The target is 3-hydroxylacyl-ACP dehydratase from Pseudomonadota.

Target sequence: MCLLDMVELWSKSEIVCRTSSHRFPDNPLRANGALGIGNGIEYAAQAMAVHGALLADQDETPAVGYLTSVRDVHWQRTRLDDISSDLTIRAERISGNNINILYNFAVLAEGATLLTGRASVMLNTENL

Starting nanobody, numbered sequentially along the chain: QVKLEESGGGLVQAGGSLRLSCAASERSFRGYFMAWFRQAPGAEREFVAVIGPYGGSTYYADSVKGRFTISRDNAKVTVYLQMNNLKREDTAVYFCAVLEPVFGGGAIAAEIYWGQGTQVTVSS

Predicted starting complex, target first:
């Protein structure tokens, strides 16, 4: 399931997405009727995945990556489902190669930062 | 397995218009991003436009902004590319794509399902 509604911009190093799916009662990430702030990392993971797909070369098989670490996580709220405005999901490649990529990520609403962190992504597990 | 069927390519004079269509075989694709890419002979494939899963949100490459419009009809599971004021540099094979993000399990990946491509040739 795609959690994201749109791509607002992207480049080689950055993608910005927007979504309203945090408000959906049938959001599969909900637990006990609430969407906890930690699920913002899944939103960021999907933004990173879309970013990789937009950058992909046609002659290669689709890239598959895994989060190997998530570090420096800071948050301002405990849940996302009660935010009436859309969320903005930003992911920026800080460094990386064709095997390992480091991203900064953020989840925002109405210009305010709700969740930030840094993710290490390992790509190319065999034939992808 | 995703099947993408592109149509609408052809030969057109500079300044003219074409409308490309891409029909997907799966109704679940209304929940995924859909995109157009293009590849000129001897060149790398380049991004053209992307539209969000719910139809309202679009993003364009600078080289086509203002001339091309991506749209989708989720009831027909079809994405369109309206190309106006065509230029010789728009000559390429145009590929439809569906971007399917992998959900959960620590995976960071999107599967890309490509169409076969449709040729657009812009003559002077």

All structures and effects described here were computed for the binding interface, and none was measured.

## Variant 1

Y59M+G106P+A107R+I112V was predicted to stabilize the complex greatly and became the parent sequence. The starting nanobody could not be placed reliably on the target, but this variant could. In CDR2, M59 lay against target strand residues L9 and W10, a suitably nonpolar setting for methionine. In CDR3, P106 formed a main-chain hydrogen bond with target L67, R107 rested against target Y66, and V112 met target A53. No single replacement could be credited.

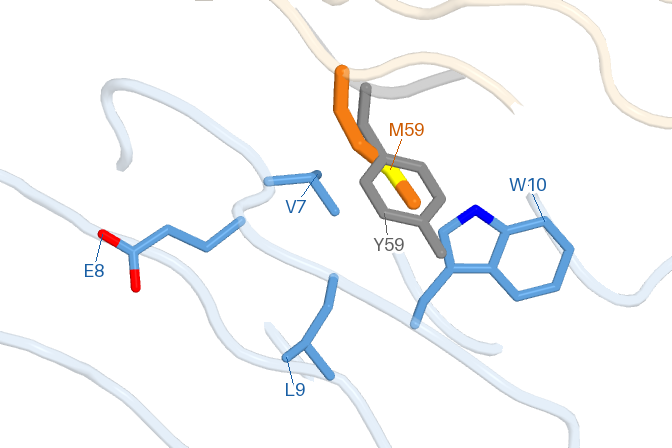
Y59M beside target V7, E8, L9 and W10, with the old side chain in gray, the new one in orange and target residues in blue. Throughout, dashed lines are the polar contacts of just the one model drawn; the text goes by what most predictions agree on, which may be fewer bonds.

## Variant 2

G52D+G104F was predicted to weaken binding sharply. In the parent sequence, G52 in CDR2 grazed target D5, and the backbone of G104 in CDR3 hydrogen-bonded to target E42. The variant had no dependable binding arrangement. Aspartate may have repelled D5, or either glycine site may have lacked room for a side chain.

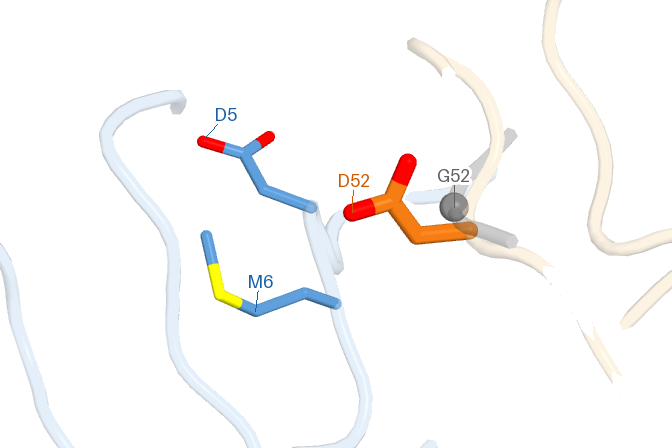
G52D beside target D5 and M6.

## Variant 3

With R30S+F33P+M59Y+G104P, the complex was predicted to be greatly destabilized, and its geometry became uncertain. R30 in CDR1 had made no consistent contact, but nearby F33 had covered target C2, L4, M6, V7 and V50. Proline could hardly fill the space of that ring. The variant also altered both M59 and G104, so several explanations were plausible.

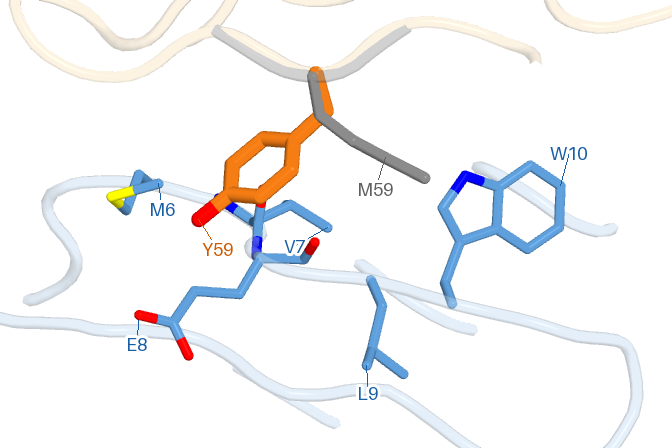
M59Y, laid onto the earlier design's pose, beside target M6, V7, E8, L9 and W10.

## Variant 4

I108M, in CDR3, was predicted to weaken binding. I108 had nestled between target helix residues A45, M48 and A49 and strand residues G65, L67 and V121, with a main-chain hydrogen bond to G65. Methionine kept most of this but lost L67, while binder P101 lost target Q46. An unbranched, more flexible side chain may have fitted this hydrophobic site less snugly.

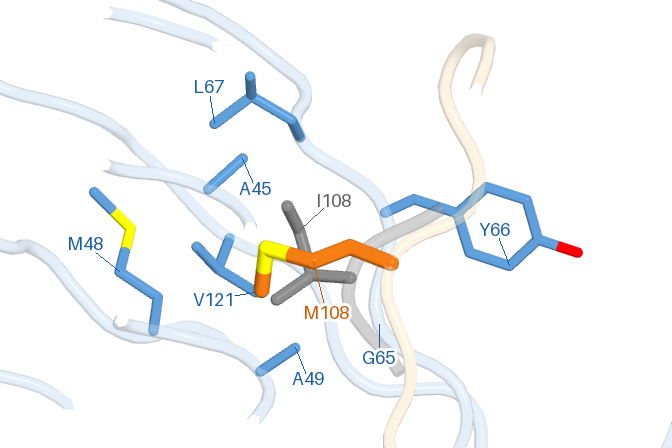
I108M among target A45, M48, A49, G65, L67 and V121.

## Variant 5

Y54F+F103W+G105V+P106R was predicted to destabilize the complex. In CDR2, Y54F removed the hydroxyl and the hydrogen bond to the backbone of target C2. In CDR3, W103 kept target M1 and L29 but exchanged L3 and P28 for E42. V105 made no lasting contact where glycine had brushed E42, and R106 retained the main-chain bond to target L67.

Binder G104 also lost its bond to E42, while binder F95 and P101 lost target Q58 and V50, respectively. The added bulk may have displaced CDR3.

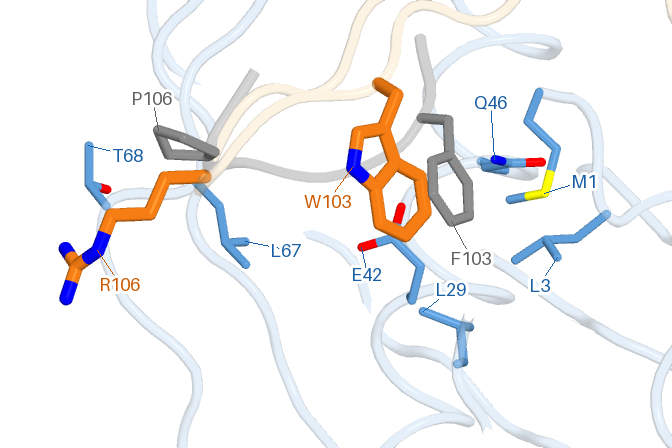
F103W and P106R near target M1, L3, L29, E42, Q46 and L67.

## Variant 6

L99F+P106G, both in CDR3, was predicted to strengthen binding greatly and became the parent sequence. L99 had touched target helix residues A53 and L54, and the larger phenylalanine reached target V50 as well. G106 kept the main-chain bond to target L67, as proline and arginine had.

Binder F103 shifted from target M1, L3 and P28 toward E42 and A45, and binder V50 gained target V7. Better coverage of the helix, a more flexible loop, or both could have accounted for the gain.

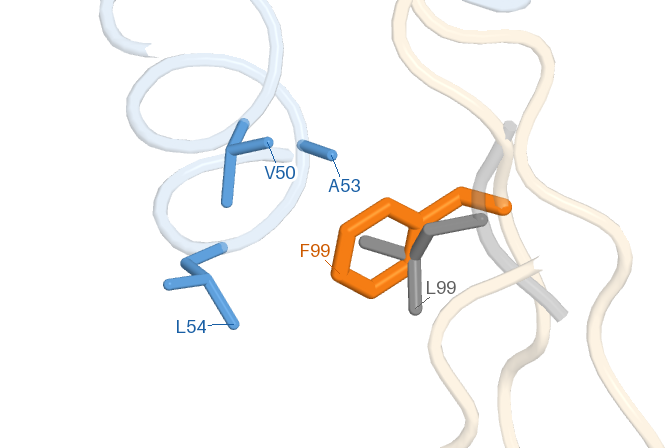
L99F beside target V50, A53 and L54.

## Variant 7

For P101S, in CDR3, the prediction was weaker binding. Proline had sat against target C2, Q46 and V50. Serine replaced that packing with a hydrogen bond to the backbone of Q46, and binder A110 gained target A53. These additions apparently did not repay the loss of proline's nonpolar ring and its restraint on the loop.

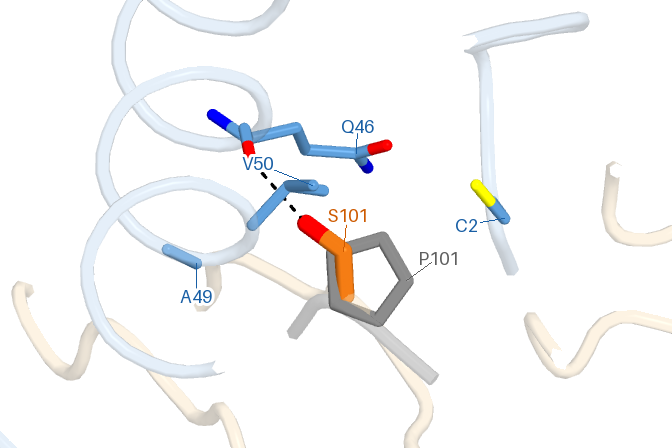
P101S near target C2, Q46, A49 and V50.

## Variant 8

Y54F+S57T, both in CDR2, was predicted to destabilize the complex. F54 leaned against target D5 instead of hydrogen-bonding to the backbone of target C2, while T57 touched target M6 just as serine had. The missing hydroxyl at binder position 54 was the more visible change, although threonine's branching could also have contributed.

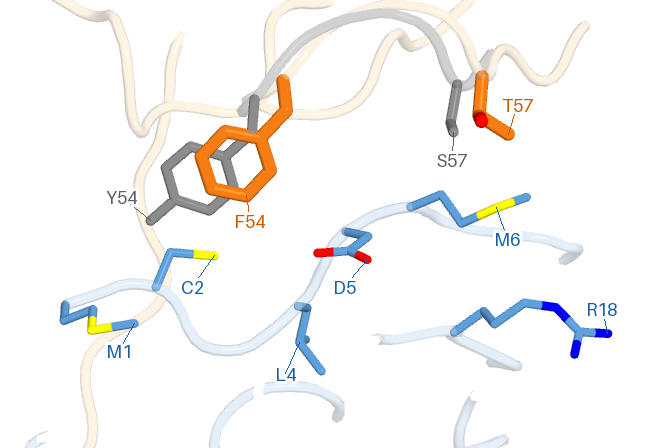
Y54F and S57T near target C2, D5, M6 and R18.

## Variant 9

F33H, in CDR1, was predicted to weaken binding severely. Phenylalanine had covered target C2, L4, M6, V7 and V50, whereas the histidine variant could not be positioned with confidence. Histidine is also aromatic, but smaller and more polar. This lone replacement suggested that the patch needed a large hydrophobic face, consistent with the earlier variant containing F33P.

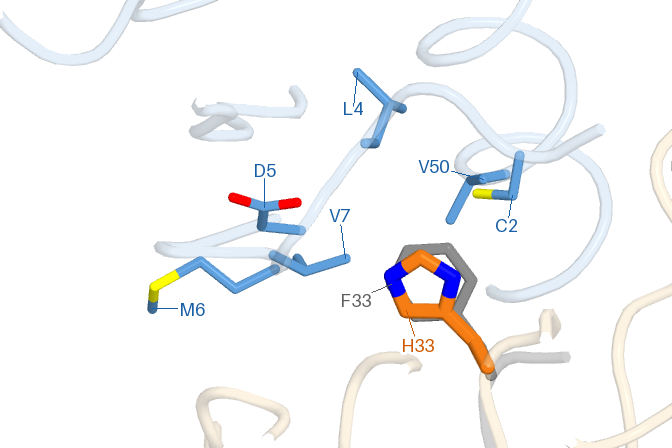
F33H among target C2, L4, D5, M6, V7 and V50.

## Variant 10

Y54F+E100P was predicted to destabilize the complex greatly. F54 again traded the bond to target C2 for contact with target D5. In CDR3, E100 had only skimmed target M1 and C2, and proline made no steady contact, while binder A110 gained target A53. These modest changes did not explain so large a loss. Proline may have strained the loop, or glutamate may have helped to shape it.

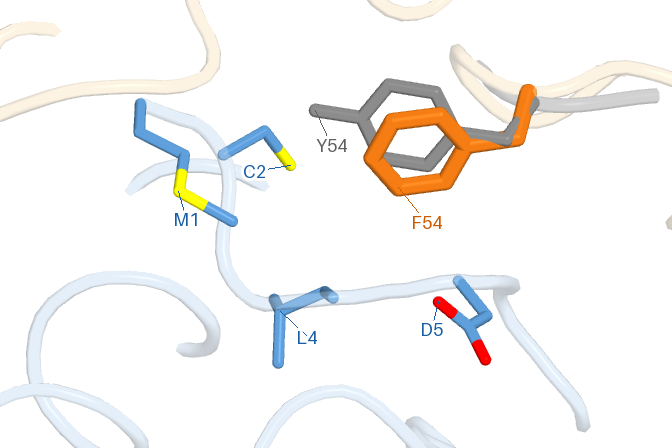
Y54F near target M1, C2, L4 and D5.

## Variant 11

Much weaker binding was predicted for Y54I+E100A. Neither new residue engaged the target consistently. Binder F99 and P101 both lost target V50, and binder F103 lost target A45, suggesting that CDR3 had loosened from the helix. Both variants lacking E100 fared poorly, which hinted at a supporting role, but both also replaced Y54.

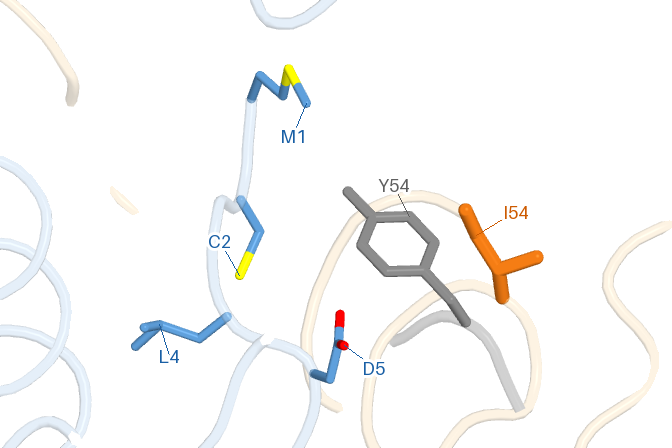
Y54I near target M1, C2, L4 and D5.

## Variant 12

I108L was predicted to leave binding essentially unchanged, and the parent sequence was retained. Leucine kept target A45, A49 and the main-chain bond to G65, but lost M48, L67 and V121. Methionine had preserved more contacts yet fared worse against its own parent, so contacts alone did not explain the difference. The site may have preferred a branched aliphatic side chain.

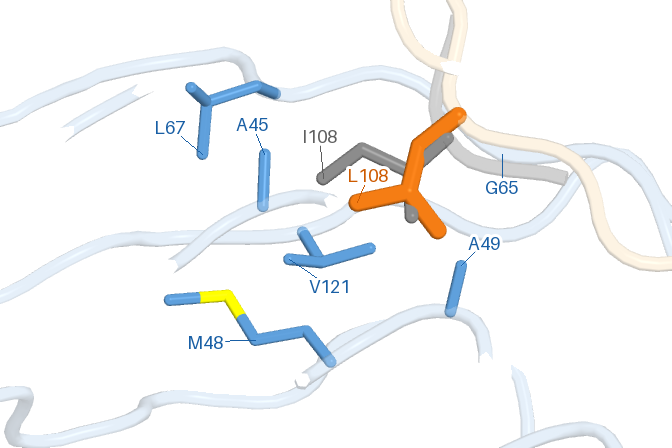
I108L among target A45, M48, A49, G65, L67 and V121.

## Variant 13

S57F+F99I was predicted to weaken binding. F57 added target D5 to its contact with M6, but I99 reached only target A53 and L54, missing V50 as leucine had. Binder F47 lost target L54, binder F33 gained D5, and binder F103 moved from target E42 and A45 back toward M1 and L3. A looser hold on the helix was a plausible cause, though neither replacement was tested alone.

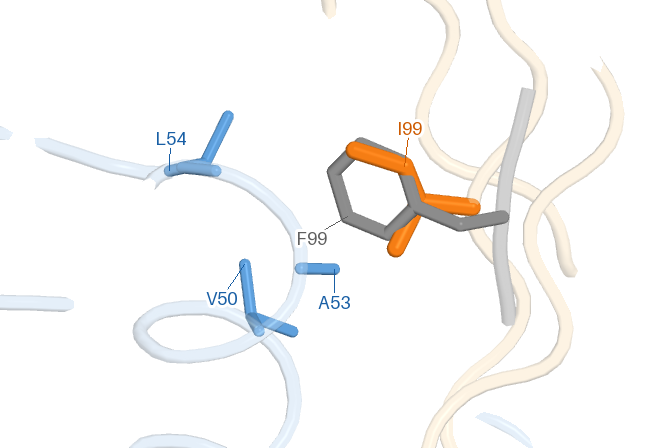
F99I beside target V50, A53 and L54.

## Variant 14

G52Y+F99A was predicted to destabilize the complex severely, and no reliable placement emerged. Tyrosine added a large ring where glycine had lain close to target D5, while alanine removed the ring that had covered target V50, A53 and L54. Crowding at the first site or a cavity at the second could have been responsible.

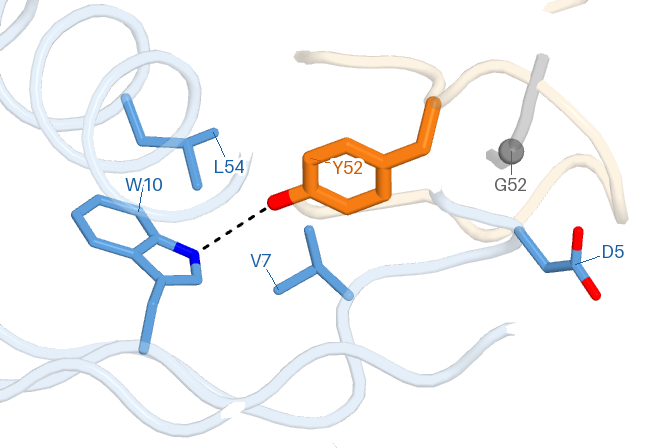
G52Y near target D5, V7, W10 and L54.

## Variant 15

G52N was predicted to weaken binding greatly. Asparagine made more contact than glycine had, touching target D5 and M6 and hydrogen-bonding to the D5 backbone, although binder V50 lost target V7. The contacts did not account for the size of the loss. Together with the aspartate and tyrosine variants, this result suggested that CDR2 needed glycine's small size or backbone freedom here.

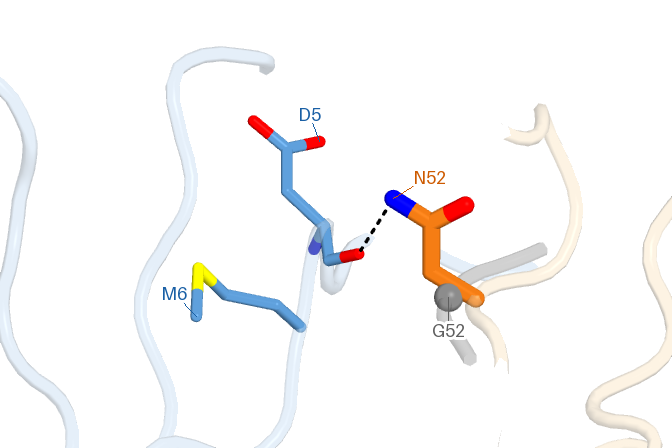
G52N beside target D5 and M6.

## Variant 16

F103T, in CDR3, was predicted to strengthen binding and became the parent sequence. Phenylalanine had rested against target E42, A45 and L67. Threonine kept A45, packed against target Q46 and hydrogen-bonded to both E42 and Q46, while the backbone of binder G104 regained its bond to E42. A small hydroxyl-bearing side chain probably suited this polar part of the helix better than a ring.

The gain came even though binder R45 and A110 lost their packing with target Q58 and A49, respectively. Binder Y54 also lost its bond to target C2, so that bond appeared dispensable in this setting.

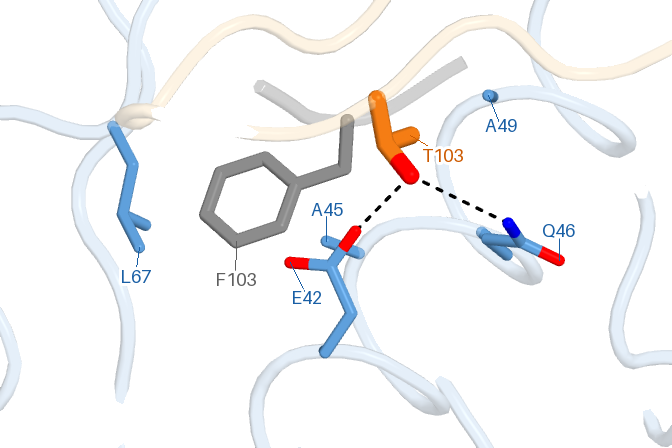
F103T near target E42, A45, Q46, A49 and L67.

## The resulting design

The best design carried Y59M+L99F+F103T+A107R+I112V, with position 106 restored to glycine. It was predicted to bind far more strongly than the starting nanobody, through a confidently modelled interface.

Final sequence: QVKLEESGGGLVQAGGSLRLSCAASERSFRGYFMAWFRQAPGAEREFVAVIGPYGGSTMYADSVKGRFTISRDNAKVTVYLQMNNLKREDTAVYFCAVFEPVTGGGRIAAEVYWGQGTQVTVSS

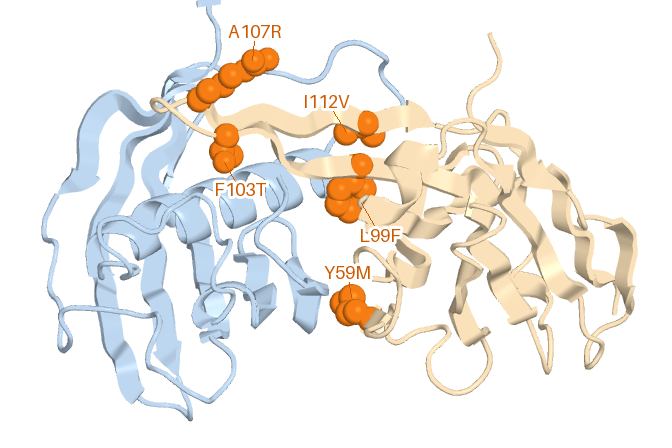
The whole final complex, with the target in pale blue, the binder in pale orange and side chains that differ from the start as orange spheres.

## What the target wants from a binder

The predictions favored hydrophobic coverage at several binder positions. Single replacements supported phenylalanine at 33 over the patch around target M6 and V7, proline at 101 against target V50, and isoleucine or leucine at 108 between the target's helix and strands. Evidence from combined replacements favored phenylalanine at 99 along target V50, A53 and L54. M59 against target L9 and W10, R107 against target Y66, and V112 against target A53 were carried forward without separate tests.

Polar contacts were favored where the target offered partners. Threonine at binder position 103 paired with target E42 and Q46, the backbone of binder G104 bonded to E42, and the backbones of binder G106 and I108 bonded to target L67 and G65.

The predictions argued against a side chain at binder position 52, polar substitutes at 33 or 101, and methionine at 108. Less directly, they discouraged shrinking binder F99 or replacing Y54, E100 or G104. An added hydrogen bond was favored when it preserved the surrounding fit, but did not appear to compensate for lost hydrophobic packing or a replaced glycine.